# Side-chain preferences of a minibinder against a VRR-NUC domain

The starting design is an 84-residue minibinder that lays two strands and three helices against a VRR-NUC domain protein from Rhodobacterales.

Target: MSNAETDIHNRILVALSREFHPRGIFWRQNAGRVRSDRGAWISLGPTGISDIVGVLDGRSVFVEVKTATGKQRKAQKNFQAAVERAGGLYLVARSPDEAISALADATRR

Starting design: DEDDEVYFEAGDEVVPVLPLRTVKRAMIRFLRQLIRVYRAMGDSEETRKIIRNIRRLIRLVKRGEAIPSMLATKGGRYVRRPAQ

Computed backbone of the complex, before any changes:
Amino acid sequence: MSNAETDIHNRILVALSREFHPRGIFWRQNAGRVRSDRGAWISLGPTGISDIVGVLDGRSVFVEVKTATGKQRKAQKNFQAAVERAGGLYLVARSPDEAISALADATRR
Amino acid sequence: DEDDEVYFEAGDEVVPVLPLRTVKRAMIRFLRQLIRVYRAMGDSEETRKIIRNIRRLIRLVKRGEAIPSMLATKGGRYVRRPAQ
Repeated sequence: MSNAETDIHNRILVALSREFHPRGIFWRQNAGRVRSDRGAWISLGPTGISDIVGVLDGRSVFVEVKTATGKQRKAQKNFQAAVERAGGLYLVARSPDEAISALADATRR
Repeated sequence: DEDDEVYFEAGDEVVPVLPLRTVKRAMIRFLRQLIRVYRAMGDSEETRKIIRNIRRLIRLVKRGEAIPSMLATKGGRYVRRPAQ
């Protein structure tokens, strides 16, 4: 049994990818850093930009995954504001169904 | 090959299959929009450094580099295979 079977992040990723295919393309963003094929580290921000990121209909999507009782921290709220000012979509989701509904609602405008 | 297929596996869950070229375009578009996010946070030494890093990553992704590292995730894996 792998951690993926119990990992809410992977369940949300799969749900969004299936629901919005092929208009939406999503992936997990691990730790806000990427290692190049040559071994150099490339930082995308201080620490993790969002749990799941992607593009839907040409707009950036940022998904913050929270437990049922989890709340956004100040740094996350500041990042969300910048995303929205830049024309991107920012969601907070606690389940696959919530993520799908929130993203569908956000794209209706 | 840009027609190669990319997908994600986690246990018995599978993300729908997409051509590598489609994933590359999405990643580049996302990274360009991330630059706009950091500009919206305000000009600083930190945001300028991050933007330079994102531009470097865009160049690597255009060459087909760094894609596995961007797709890597705990508890699952991204797979690349020849197109059917």

The binder's first two strands run along the target's N-terminal helix. Helix 1 crosses a hydrophobic sheet around target W27 and F62 and reaches target F79 and A82, while helices 2 and 3 meet target residues 34 to 45. Every structure and outcome here is computed, and no binding was measured. Each variant is compared with the parent, the best design so far. Edits always refer to the binder.

## Helix 1 and its surroundings

M41F+L60M is neither favored nor disfavored by the calculation. In helix 1, F41 extends the methionine's contact with target A82 to N78 and F79, and in helix 2, M60 settles against target S36 and I42. The added packing brings no predicted gain, and the parent stays.

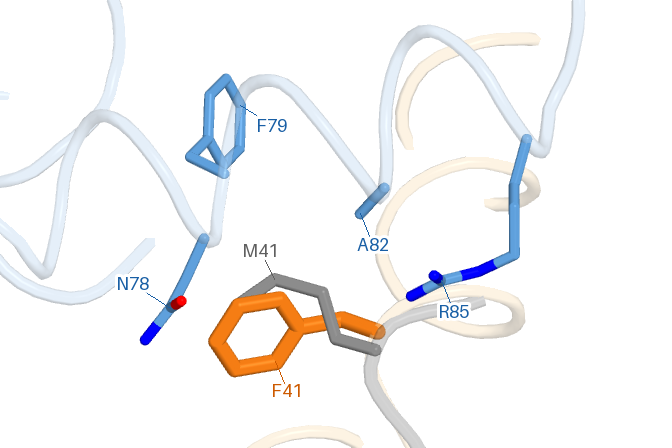
M41F near target N78, F79 and A82, with the old side chain gray, the new one orange and target residues blue. Only one of the repeated predictions is pictured each time, with dashes for its possible hydrogen bonds; the text follows the consensus of the predictions, so the two can differ.

Y38A+M41W, both in helix 1, is disfavored. Alanine gives up the tyrosine's packing on target L44 and F79 and its hydrogen bond to the L44 backbone. W41 meets target F79 instead of A82, which may be poor compensation for the missing ring.

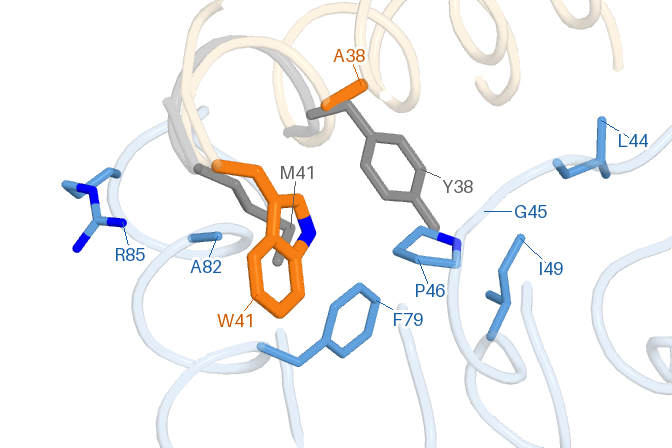
Y38A+M41W with target L44, F79 and A82.

The calculation disfavors A10S+F30I. In strand 1, serine weakens the contact with target N10. In helix 1, isoleucine keeps target W27 but loses F62, and binder Q33 loses its hydrogen bonds. A shorter, branched side chain plausibly fills this aromatic patch less well.

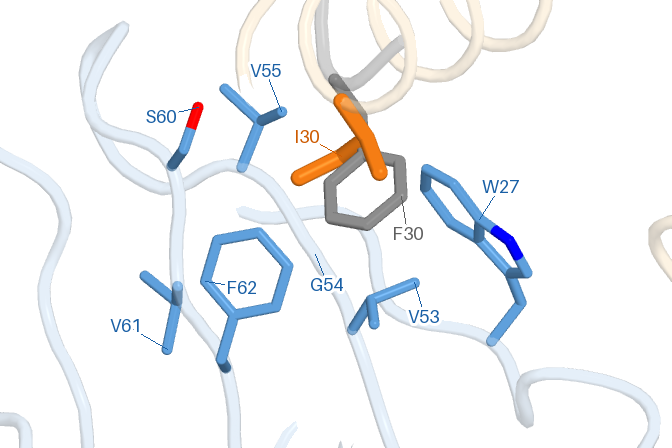
F30I among target W27, V53 and F62.

## The strands and the outlying contacts

E13A+A26L leaves the prediction essentially unchanged. Strand 2 loses its salt bridge to target R18, while L26 in helix 1 rests on target I25 as alanine did. The charge pair appears dispensable.

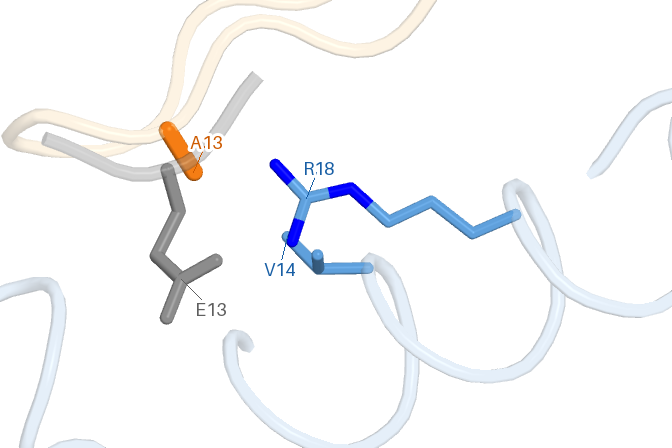
E13A beside target V14 and R18.

M27L+K74P is favored and becomes the parent. L27 in helix 1 keeps the contact with target W27. In the loop after helix 3, proline retains a backbone hydrogen bond to target N10 and trades the one to R28 for packing. Proline may stiffen the loop usefully, but the two edits cannot be separated.

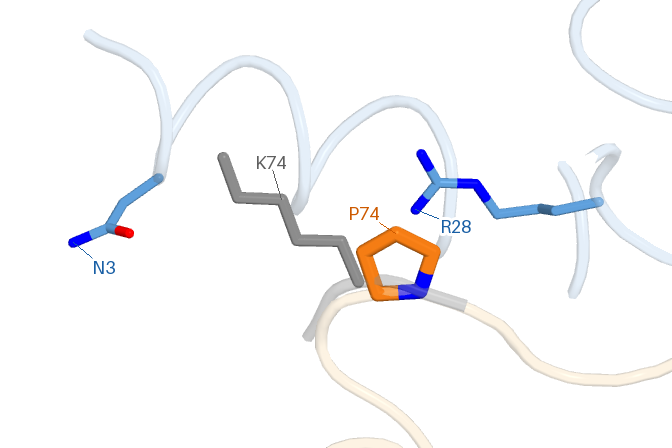
K74P with target N3 and R28.

I54Q+A72D makes no appreciable difference. Position 54 in helix 2 only grazes the target before and after, and loop residue D72 gains a backbone hydrogen bond to target N30. Binder Y38 loses its contacts with target L44, so these alone may not be decisive.

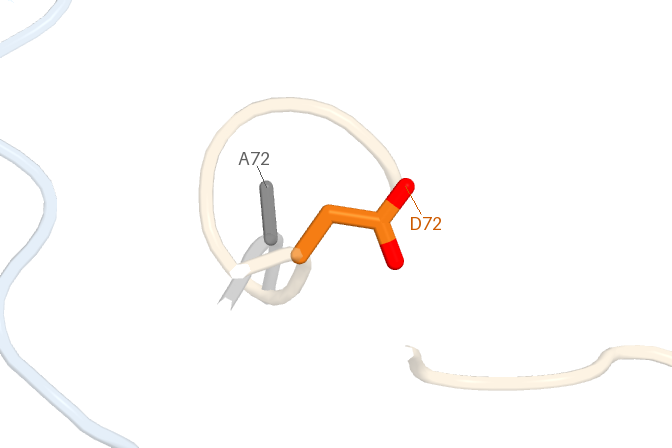
A72D, with no target residue near enough to be drawn.

V23W+R56W is disfavored. In helix 1, W23 reaches target W27 where valine only brushed I25, and in helix 2, W56 lies on target I42 as arginine did. Binder P74 slips off target R28, but the contacts offer no clear explanation.

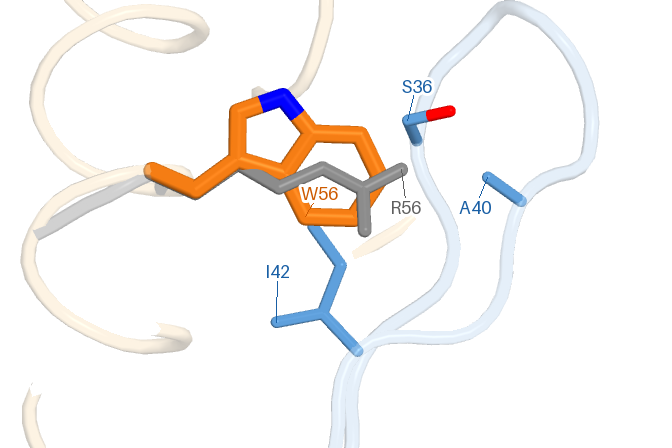
R56W near target S36, A40 and I42.

The calculation favors F8L+A10V, and both strand 1 edits are carried forward. L8 keeps target L13 but releases V14. Where alanine hardly reached target N10, V10 packs against target A4, E5, N10 and V14, and binder D12 gains a backbone hydrogen bond to target E5. Valine suits a strand and probably fills this space better, although L8 may contribute.

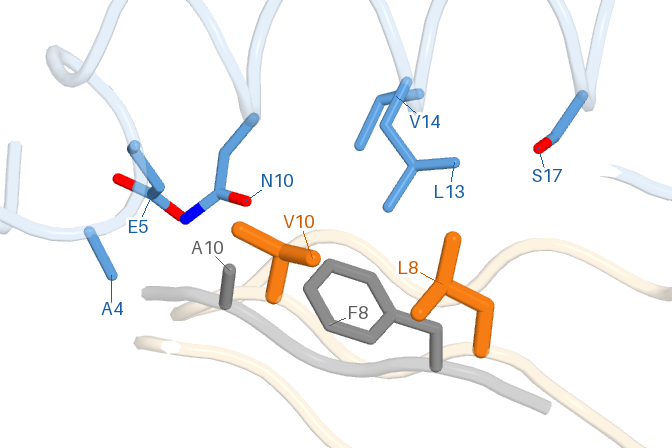
F8L+A10V against target A4, E5, N10, L13 and V14.

## The helical face and its flanks

V14Y+M70F is disfavored. Y14 in strand 2 makes a backbone hydrogen bond to target R18, which valine scarcely touched. In helix 3, F70 adds target W27 and L44 to the methionine's contact with V34. These gains do not account for the decline.

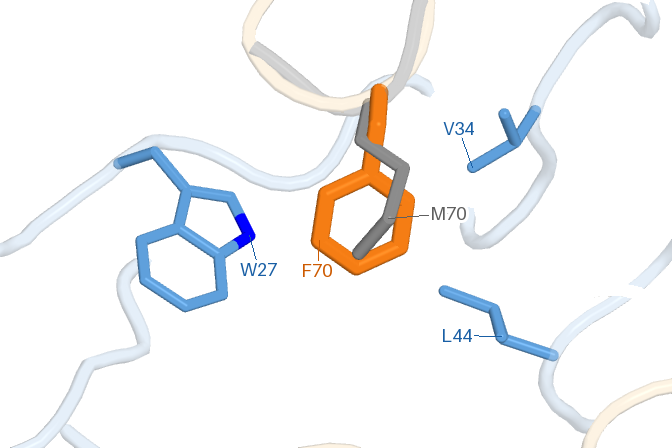
M70F with target W27, V34 and L44.

V10S+F30V is strongly disfavored. Serine gives up most of the packing on the target's N-terminal helix, and binder D12 loses its hydrogen bond. V30 still touches target W27, V53 and F62 but leaves S60. Both edits remove hydrophobic surface, a likely cause of the large drop.

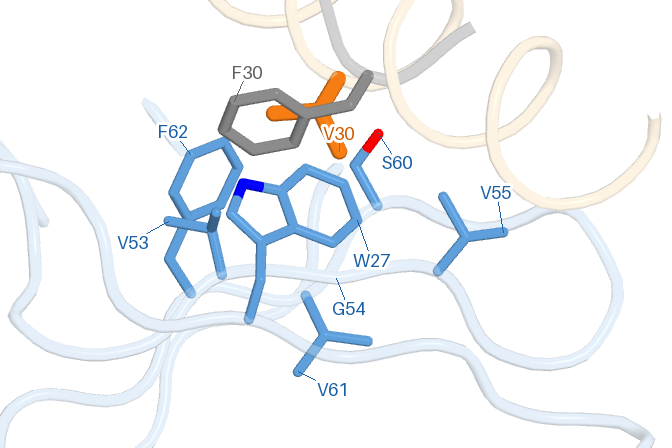
F30V among target W27, V53 and F62.

The calculation also disfavors V10A+E13D. D13 preserves the salt bridge to target R18, whereas A10 keeps only target N10, and the bond from binder D12 again disappears. This points toward the loss of valine without isolating it.

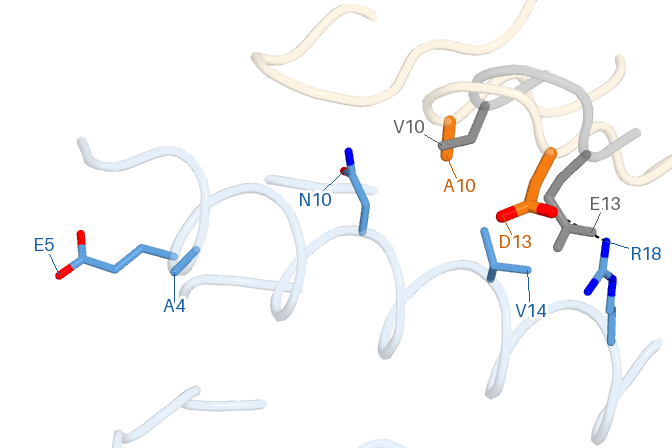
V10A+E13D with target E5, N10, V14 and R18.

Q33A+I50A comes out level with the parent. In helix 1, alanine removes the hydrogen bonds to target G58 and S60, and in helix 2 it loosens the packing on target L44 and G45. Neither side chain seems essential, so the loss of the Q33 bonds probably does not explain the F30I variant.

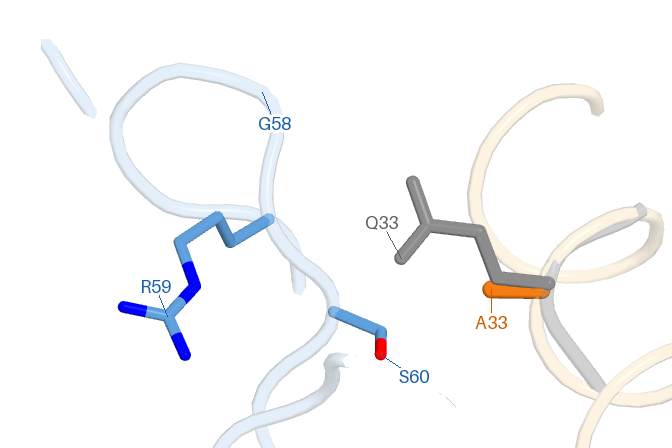
Q33A beside target G58, R59 and S60.

V23A+F30L, both in helix 1, is heavily disfavored. A23 largely withdraws from target I25, and L30 retains target W27, V53 and F62 while losing S60. Leucine may reach the same neighbors without matching the fit of a flat ring.

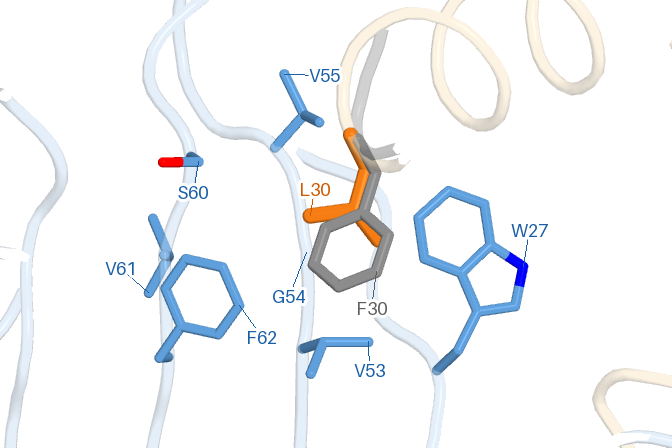
F30L among target W27, V53 and F62.

V23M+M70Y is disfavored. M23 stays on target I25, while Y70 adds packing on target W27 and L44 and a hydrogen bond to W27. Binder P74 loses a backbone bond to target R28. As with F70, a ring here adds contacts without improving the prediction.

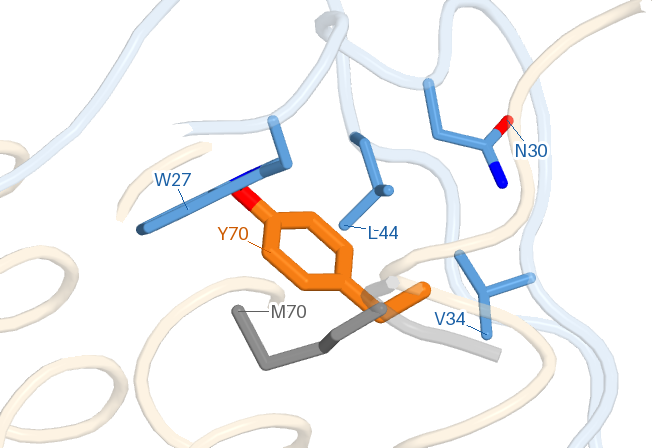
M70Y with target W27, V34 and L44.

The calculation strongly disfavors V10P+F30Y. P10 keeps only target V14, and proline lacks the amide hydrogen that a strand normally uses. Y30 retains target W27, V53 and F62 but loses S60, and its hydroxyl may sit poorly in this nonpolar patch. Either edit could be responsible.

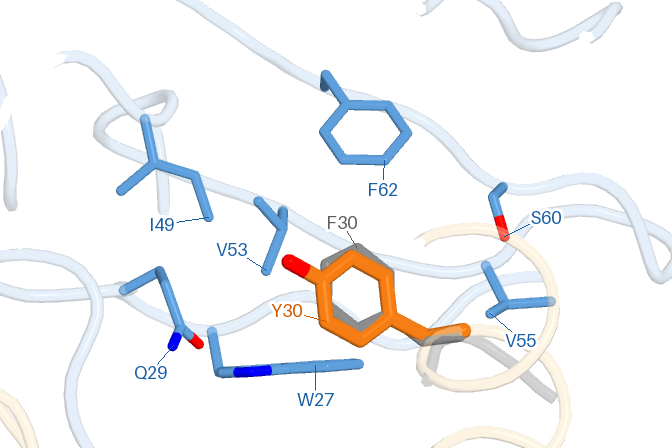
F30Y among target W27, V53 and F62.

V37W+A40N, in helix 1, is disfavored by a wide margin. Valine nestled among target F62, F79, A82 and V83, but tryptophan keeps only F79. N40 loses the alanine's packing on target A82 and its backbone bond to R85. The site seems too tight for the larger pair.

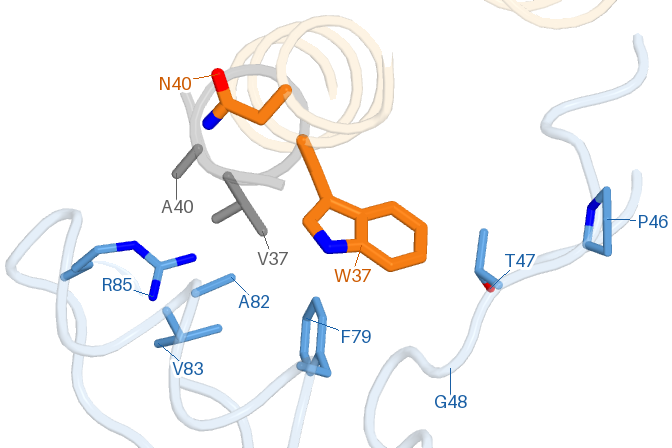
V37W+A40N near target F79, A82, V83 and R85.

## Helices 2 and 3 and the loops

N53Y+M70H is strongly disfavored. In helix 2, Y53 keeps a hydrogen bond to the backbone of target S43 but shifts from I42 to G45. H70 leaves target V34 for R35 and W41, and binder Y38 and I50 both lose target L44. Together the edits appear to unsettle this hydrophobic flank.

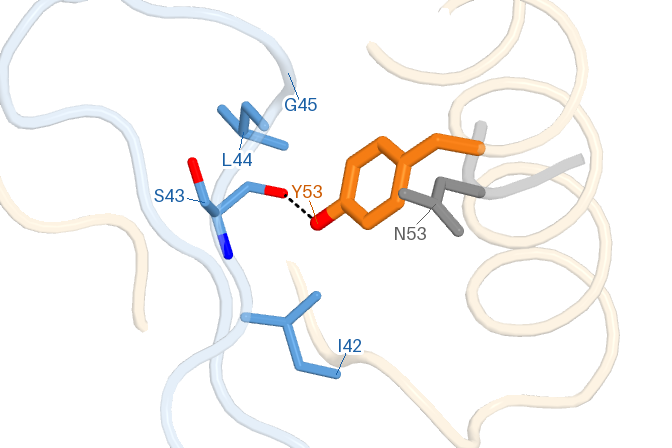
N53Y beside target I42, S43, L44 and G45.

M70S+P74W is likewise heavily disfavored. S70 still touches target V34, though with little nonpolar surface. W74 stays on target R28 and gains N30, but loses the proline's backbone bonds to target N10 and R28. Binder D12 and V17 also lose backbone bonds, suggesting that the disturbance spreads.

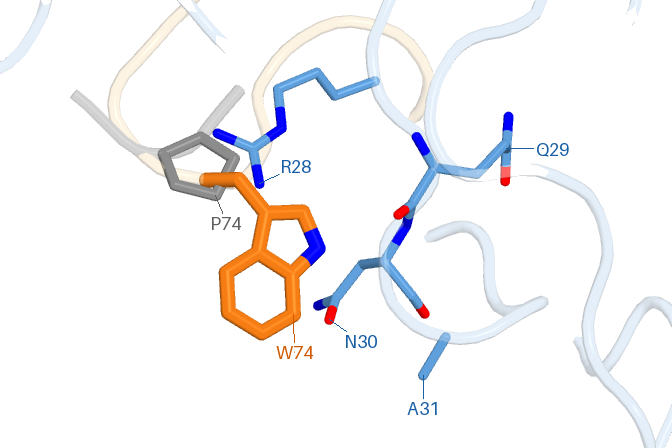
P74W with target R28 and N30.

E13Q+E65R is neither favored nor disfavored. Q13 exchanges the salt bridge to target R18 for a hydrogen bond, and loop residue R65 turns a like-charge approach to target D37 into a salt bridge. The effects may cancel, or these charges may matter little.

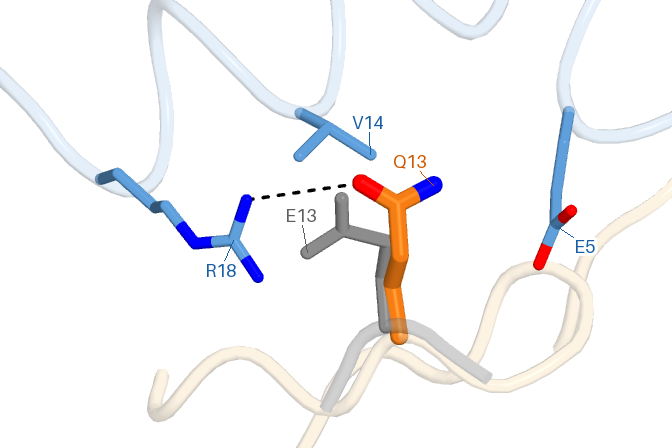
E13Q near target E5, V14 and R18.

## What the target asks of a binder

The best design carries F8L+A10V+M27L+K74P and has a confidently predicted interface.

Final design: DEDDEVYLEVGDEVVPVLPLRTVKRALIRFLRQLIRVYRAMGDSEETRKIIRNIRRLIRLVKRGEAIPSMLATPGGRYVRRPAQ

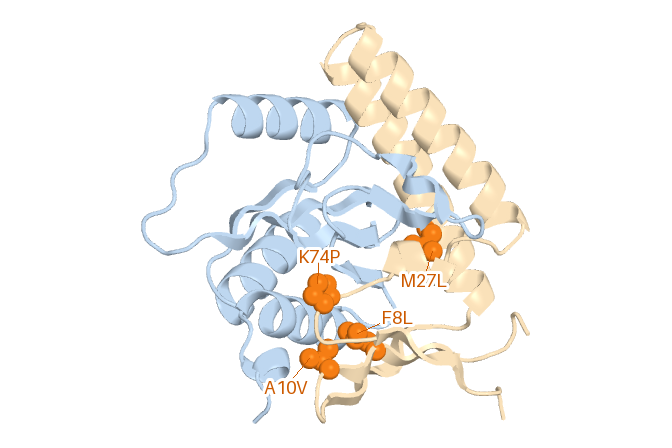
The final complex, with the target pale blue, the binder pale orange and side chains that differ from the start as orange spheres.

The predictions favor close hydrophobic fit, although the paired edits make each assignment an inference. Helix 1 appears to carry the interface through phenylalanine at 30 against target W27, V53 and F62, with compact V37 and A40 against the target helix bearing F79 and A82. Tyrosine at 38, leucine at 27 and valine at 23 are worth keeping. On the flanks, the calculation favors valine at 10, alongside leucine at 8, against the target's N-terminal helix, flexible methionine at 70 on target V34, and proline at 74 beside target R28.

Changes at binder positions 33, 50 and 65, and loss of the charge at 13, are tolerated without predicted gain. The predictions argue against replacing F30, even with tyrosine, against small residues or proline at 10, against bulk at 37 and 40, and against rings or serine at 70. Extra contacts alone are a poor guide to predicted binding on this target.